The binder covers a largely helical surface of a calcineurin-like phosphoesterase domain-containing protein from Bacillota, where a patch of aromatic and other nonpolar side chains is flanked by acidic ones.

Target sequence: MKLRALVVSDHESEYIWDYFDASVFKGVDVIVSCGDLKAEYLSFLVTMIPAPLLYVRGNHDGRYEQNPPEGCIDLEEKPVVIKGVRFVGFGGCKCAKTEANHYSERDMARRVKRTESLLTLQRKGFDVLVTHAPAAGLGDGDDSFHEGFAAFRALIDRFQPRYHLHGHQHLSYSIGSKRVIEYNQTTIVNGFNYYLMDMEFVPQTAKKKPAEPLDVLKRKPPAPAKHELIKEKT

Starting minibinder, 81 residues: MSRKEKLELYEELKRLARRQFYDAKVRFSGNEELLDEIREAYLKVFKVFRKVDRAGLGFDEKEVEEILKEFEEYMEKLAKL

Folding the sequences together gives this model.
């Protein structure tokens, strides 16, 4: 099965916003925003292109709290299925201290674990990972601000989604940054500015069930009754 | 009109134009050919909104007239449906 996707992130394209040409986006099945875009821009896209728009928040998208992108689907609330393709999303970027749309590695790992538990309980994989920040070693930068999450790398390794779409790394300014990286069965795509692509998926019956990590099979000690809080602190 | 009044009118027309499109999308759900015609009409007024946004609203008399003209044409298109 195939989906034509418009992927956008981090920079509102003048050619889209100011010189919109509907023929360029003919046949788009889904719009995916990887974050750090004005809510008005996303609302414009979903108005002009007859396709659903899925989004995650970038580190600058705190303004979505009061003025969310109208007509768009918040992918961070729950997995979304578009024409049989399952999307899972995580917004924000890496930071030592967790605050709005910034997460420590530990807090992001907790968020990812919650989604993993849901998918495992439902006996379902997913097809497309959508994040703002990249996965560690897969499209990230060398500085602490552009460092990717190890939790995303582990999620990709376990579930083998066909695609990972991300932002945060600005392709115009980064030496050695690539828009497309192949990693095992996963195509990693940086959606900086905009990118039209055809996504191809194998039929779901051909997918292997997610591999269980060894620590999931390990019998854990009785959890302290004091909290459901995960002992993921450093 | 004062600069503040021009800005308030501009922001109101932006909200109304998009709200009218949303109402049309609900009303004409499933008729993508008609919705594409409405999108074309919306795009004409939106291009004027973008022109104003890029100019930083430096002078607004000609742009206010242009916005009102395109908005009226958009509303006339919708009214014929």
């Amino acid at each position: 099965m195939k989906l034509r996707a418009l992927v956008v992130s981090d920079h509102e394209s003048e050619y889209i916003w100011d010189y919109f040409d509907a023929s360029v986006f003919k046949g788009v099945d889904v719009i995916v925003s990887c974050g750090d875009l004005k809510a008005e821009y996303l609302s414009f896209l979903v108005t002009m292109i007859p396709a659903p728009l899925l989004y995650v928040r970038g580190n600058h998208d705190g303004r979505y709290e009061q003025n969310p992108p109208e007509g768009c689907i918040d992918l961070e609330e729950k997995p979304v299925v578009i024409k049989g393709v399952r999307f899972v999303g995580f917004g924000g970027c890496k930071c030592a201290k967790t605050e709005a749309n910034h997460y420590s590695e530990r807090d992001m790992a907790r968020r990812v674990k919650r989604t993993e538990s849901l998918l495992t309980l439902q006996r379902k994989g997913f097809d497309v990972l959508v994040t703002h920040a990249p996965a560690a070693g897969l499209g990230d930068g060398d500085d602490s601000f552009h460092e990717g999450f190890a939790a995303f790398r582990a999620l990709i390794d376990r579930f083998q989604p066909r695609y990972h779409l991300h932002g945060h790394q600005h392709l115009s300014y980064s030496i050695g940054s690539k828009r497309v990286i192949e990693y095992n069965q996963t195509t990693i795509v940086n959606g900086f500015n905009y990118y039209l692509m055809d996504m191809e998926f194998v039929p779901q019956t051909a997918k292997k069930k997610p591999a269980e990590p060894l620590d999931v099979l390990k019998r854990k000690p009785p959890a302290p009754a004091k909290h459901e809080l995960i002992k993921e602190k450093t | 009109m004062s600069r503040k009044e021009k800005l308030e009118l501009y922001e109101e027309l932006k909200r109304l134009a998009r709200r009218q499109f949303y109402d049309a999308k609900v009303r004409f759900s499933g008729n993508e050919e008609l919705l594409d015609e409405i999108r074309e009409a919306y795009l004409k007024v939106f291009k004027v909104f973008r022109k104003v946004d890029r100019a930083g609203l430096g002078f607004d008399e000609k742009e206010v007239e242009e916005i009102l003209k395109e908005f009226e044409e958009y509303m006339e298109k919708l009214a014929k449906l």

All structures and outcomes here are computed predictions, with no experiment behind them. Each candidate is made from the template, the best design so far, and compared with it.

## Candidate 1

Binder Tyr22 hydrogen-bonds to the backbone of target Glu70, and binder Phe46 rests on target Trp17 and Phe44. What do Y22G and F46D do to binding?

They sharply weaken predicted binding, leaving no reliable pose. Losing both rings probably strips away nonpolar contact.

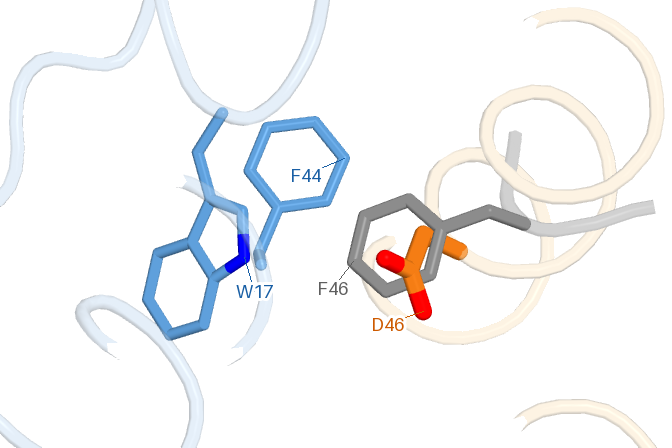
F46D is overlaid on the template's pose, with the old side chain gray, the new orange, and target Trp17 and Phe44 blue. Each close-up shows one of several predicted models, with close polar atoms joined by dashes; a bond that most other predictions lack is treated as absent in the text.

## Candidate 2

Binder Phe21 touches target Thr47, and Leu43 meets target Phe20, Phe44 and Met48; binder Leu16 and Phe49 make no lasting contact. Would L16D, F21L, L43G and F49W give a stronger or weaker binder?

Much weaker, by prediction. Glycine at 43 may both empty a hydrophobic contact and loosen helix 2.

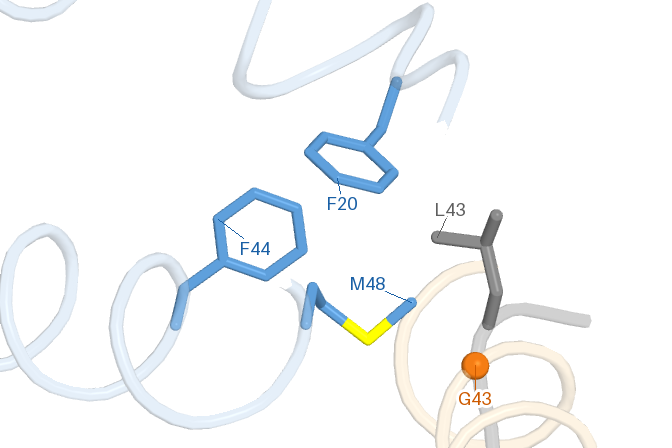
L43G is shown with target Phe20, Phe44 and Met48.

## Candidate 3

Binder Arg18 pairs with target Glu70, and Glu32 grazes target Pro50. Binder Arg39 hydrogen-bonds to the target's Thr47 backbone and lies against its Met48 and Pro50. What happens with R18E, F21M, E32F and R39E?

Predicted binding deteriorates greatly. Two charge reversals plausibly repel this acidic surface.

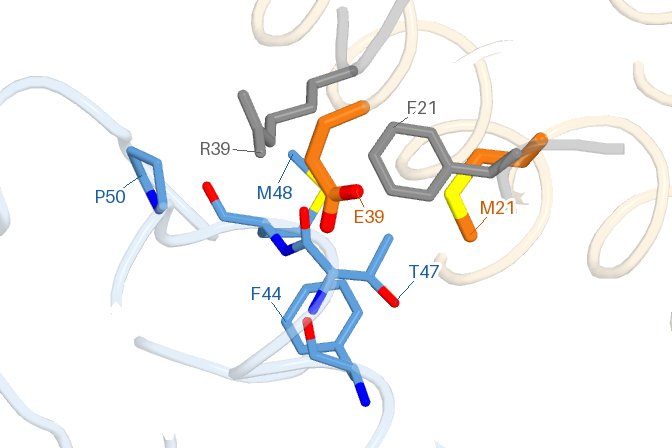
R39E and F21M are overlaid on the template's pose beside target Phe44, Thr47, Met48 and Pro50.

## Candidate 4

Binder Arg39 and Phe46 reach opposite ends of the nonpolar patch. Do R39I and F46I strengthen or weaken the complex?

They weaken the modelled complex severely. Isoleucine is hydrophobic, but offers neither arginine's hydrogen bond nor phenylalanine's broad face, and either loss could matter.

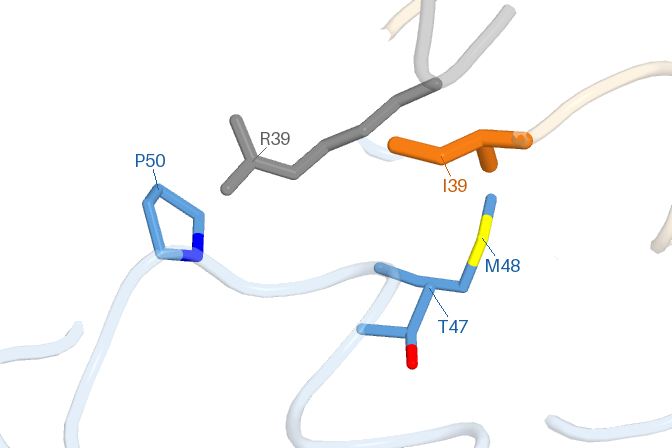
R39I appears with target Thr47, Met48 and Pro50.

## Candidate 5

Binder Arg50 and Arg54 form salt bridges with target Asp18, and Arg50 also leans on target Trp17. What do E32R, R39N, R50N and R54P do to binding?

They weaken it greatly in the prediction. Both bridging charges disappear, and proline may distort helix 2.

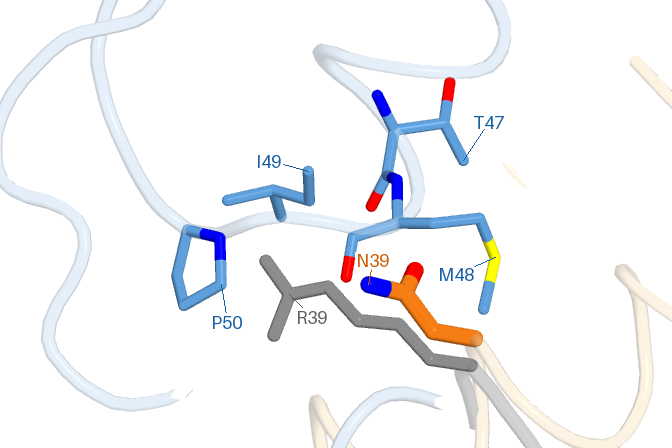
R39N is overlaid on the template's pose near target Thr47, Met48, Ile49 and Pro50.

## Candidate 6

R18H, F21M, R39F and R50M replace binder residues that contact target Glu70, Thr47 and Asp18, among others. Is the result stronger or weaker?

Far weaker, as computed. Removing three arginines probably costs polar anchors across the site.

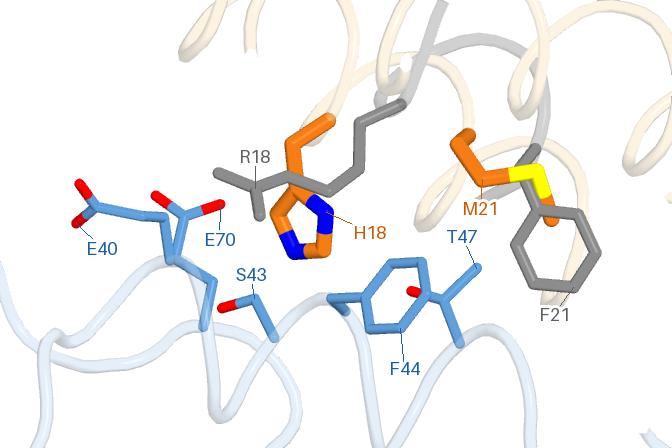
R18H and F21M appear with target Glu40, Ser43, Phe44, Thr47 and Glu70.

## Candidate 7

Binder Tyr42, like Arg39, contacts target Thr47 and Met48. What happens when the binder carries R39M and Y42V?

Modelled binding falls steeply. Methionine cannot donate arginine's hydrogen bond, and valine may be too short to replace the ring.

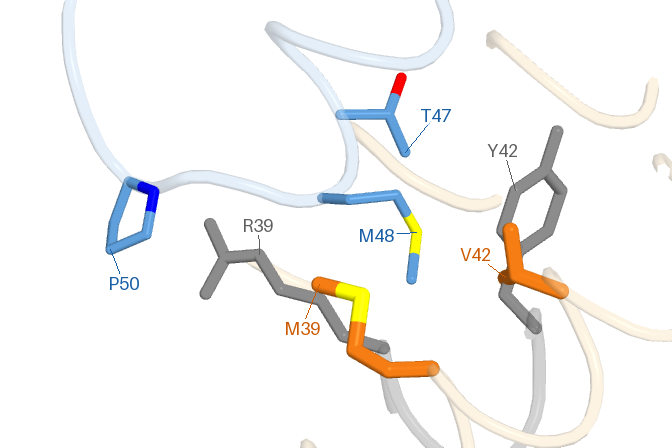
R39M and Y42V are shown with target Thr47, Met48 and Pro50.

## Candidate 8

R39Y and F46M again alter the binder's contacts around target Thr47 and Trp17. Do they strengthen or weaken the complex?

They weaken the predicted complex greatly. As in candidate 4, bulk alone seems insufficient, though the two positions cannot be judged separately.

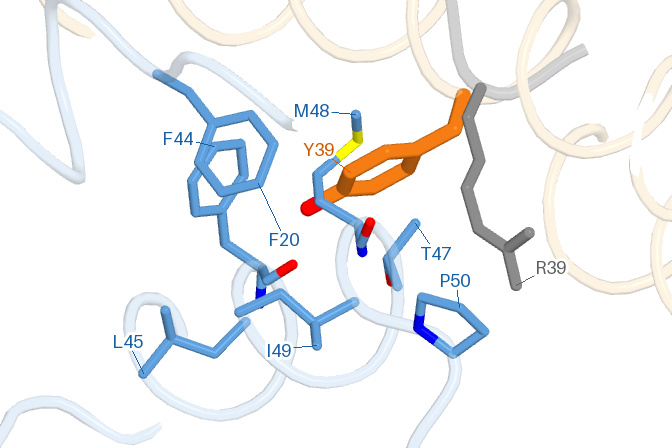
R39Y is overlaid on the template's pose among target Phe20, Phe44, Leu45, Thr47, Met48, Ile49 and Pro50.

## Candidate 9

R50Y and R54K change both binder partners of target Asp18. What do they do to binding?

They are predicted to weaken it drastically. Lysine keeps its position positive while tyrosine does not, making position 50 the likelier cause.

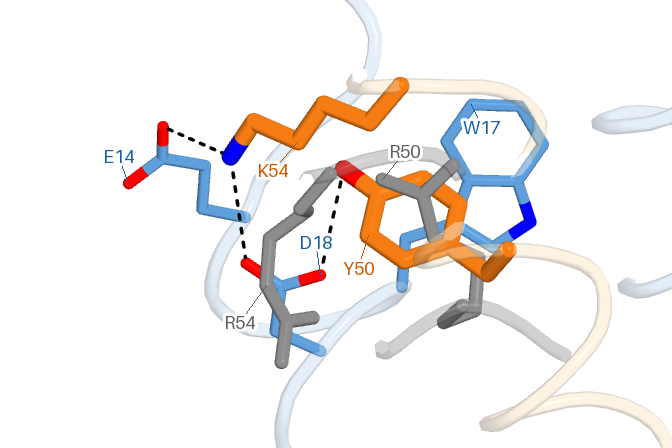
R50Y and R54K appear with target Glu14, Trp17 and Asp18.

## Candidate 10

Binder Gln20 and Glu72 lack steady contacts, while Phe21 and Arg54 meet target Thr47 and Asp18, respectively. Would Q20D, F21V, R54K and E72N give a stronger or weaker binder?

Neither; predicted binding is comparable, and the starting design remains the template. Val21 still touches target Thr47, and Lys54 keeps the salt bridge. Binder Lys25 gains a hydrogen bond to the target's Val46 backbone, and Phe46 reaches target Glu40. Preserved chemistry probably explains the tolerance.

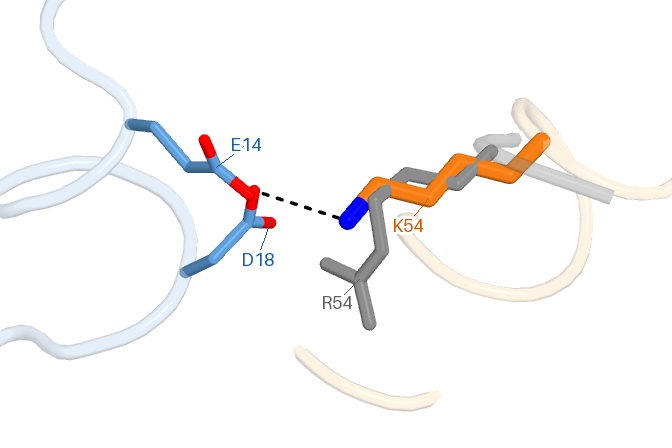
R54K is shown with target Glu14 and Asp18.

## Candidate 11

Binder Tyr22 holds target Glu70, and Arg50 holds target Trp17 and Asp18. What happens with Y22V and R50E?

Computed binding deteriorates badly. Glutamate likely repels Asp18, while valine gives up tyrosine's reach.

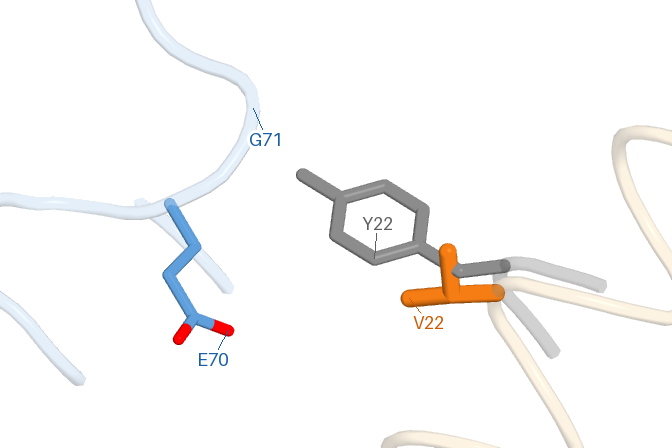
Y22V is overlaid on the template's pose beside target Glu70 and Gly71.

## Candidate 12

Binder Arg18 and Arg54 bridge to target Glu70 and Asp18, respectively. Do R18Q and R54K strengthen or weaken the complex?

They strengthen the predicted complex, and both substitutions enter the template. Gln18 hydrogen-bonds to target Thr47 and nestles against target Ser43 and Glu70, while Lys54 retains its bridge.

Elsewhere in the binder, Arg19 takes over pairing with target Glu70, Lys25 bonds to the target's Val46 backbone, and Tyr42 reaches target Phe44. Binder Phe21, Arg39 and Leu43 lose touch with target Thr47, Pro50 and Phe20, respectively. Since R54K brings no evident gain in candidates 9 and 10, glutamine is the likelier contributor, though it is never tested alone.

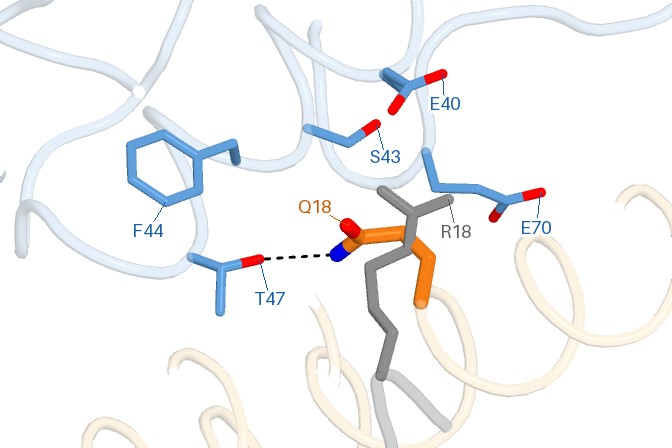
R18Q appears with target Glu40, Ser43, Phe44, Thr47 and Glu70.

## Candidate 13

Binder Tyr22 now lies against target Val46 and Gly71, and Arg50 still pairs with target Asp18. What do Y22Q and R50D do to binding?

They greatly weaken modelled binding. As in candidate 11, a lost ring and an acid facing Asp18 are both plausible causes.

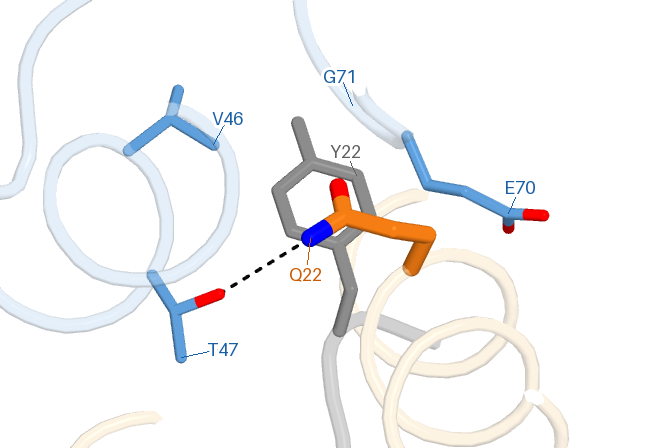
Y22Q is shown with target Val46, Thr47, Glu70 and Gly71.

## Candidate 14

Binder Lys14 pairs with target Glu40, which also lies near the like-charged binder Asp53. Binder Arg15 touches target Asn67, and Lys25 meets target Val46 and Thr47. Would K14A, R15T, K25P and D53N give a stronger or weaker binder?

Much weaker, by prediction. A lost salt bridge and a proline within helix 1 probably outweigh any relief of repulsion.

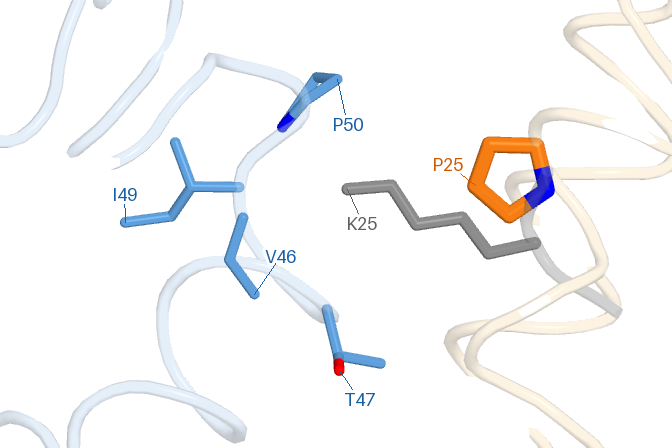
K25P appears with target Val46, Thr47, Ile49 and Pro50.

## Candidate 15

Binder Glu11 and Asp23 have no steady target partners, while Tyr22 and Lys25 both contact target Val46. What happens with E11L, Y22F, D23Q and K25L?

Predicted binding improves, and all four substitutions are kept. Phe22 still covers target Val46 and Gly71, and Leu25 rests on target Thr47 without lysine's hydrogen bond. Binder Leu11 and Gln23 make no lasting contact. These contacts do not explain the gain, though shedding two acids may suit an acidic target.

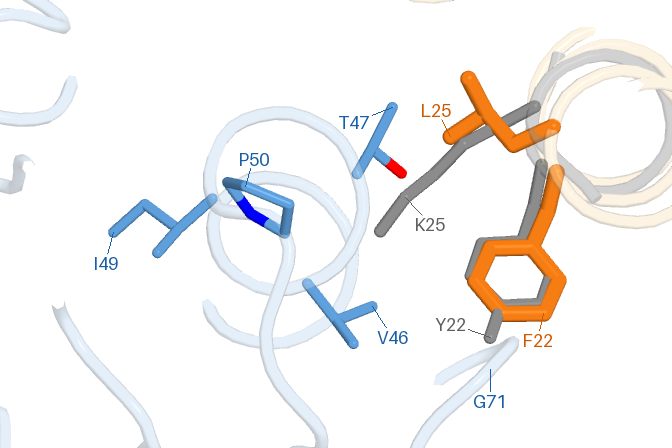
Y22F and K25L are shown with target Val46, Thr47, Ile49, Pro50 and Gly71.

## What the target wants

Candidate 15 is the best design, predicted to bind far better than the start. It carries E11L, R18Q, Y22F, D23Q, K25L and R54K.

Final sequence: MSRKEKLELYLELKRLAQRQFFQALVRFSGNEELLDEIREAYLKVFKVFRKVDKAGLGFDEKEVEEILKEFEEYMEKLAKL

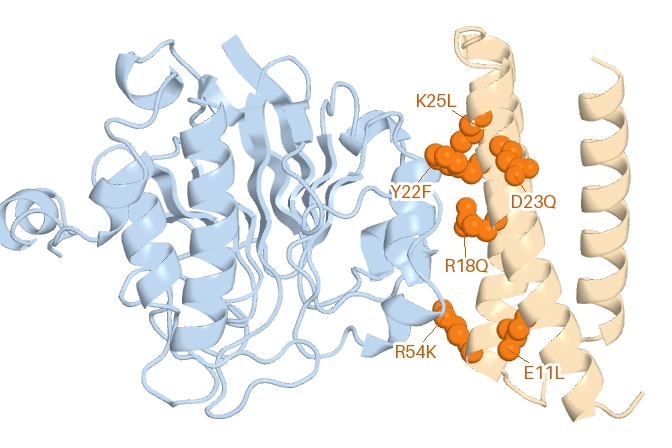
The final complex shows the target in pale blue, the binder in pale orange and the substituted side chains as orange spheres.

The predictions favor a nonpolar centre, with binder Phe22, Leu25, Tyr42 and Leu43 covering target Phe44, Val46, Thr47 and Met48, while binder Gln18 and Arg39 hydrogen-bond to target Thr47. Around it they favor positive binder residues: Lys14 for target Glu40, Arg19 for target Glu70, Arg15 for target Asn67, and Arg50 and Lys54 for target Asp18.

They disfavor acids facing that rim, glycine or proline in the contact helices, and losing the ring at binder position 22. Every candidate replacing binder Arg39, Arg50 or Phe46 fares far worse, although Phe46 has no steady contact in the final complex. Because substitutions always come in groups, these preferences remain inferences.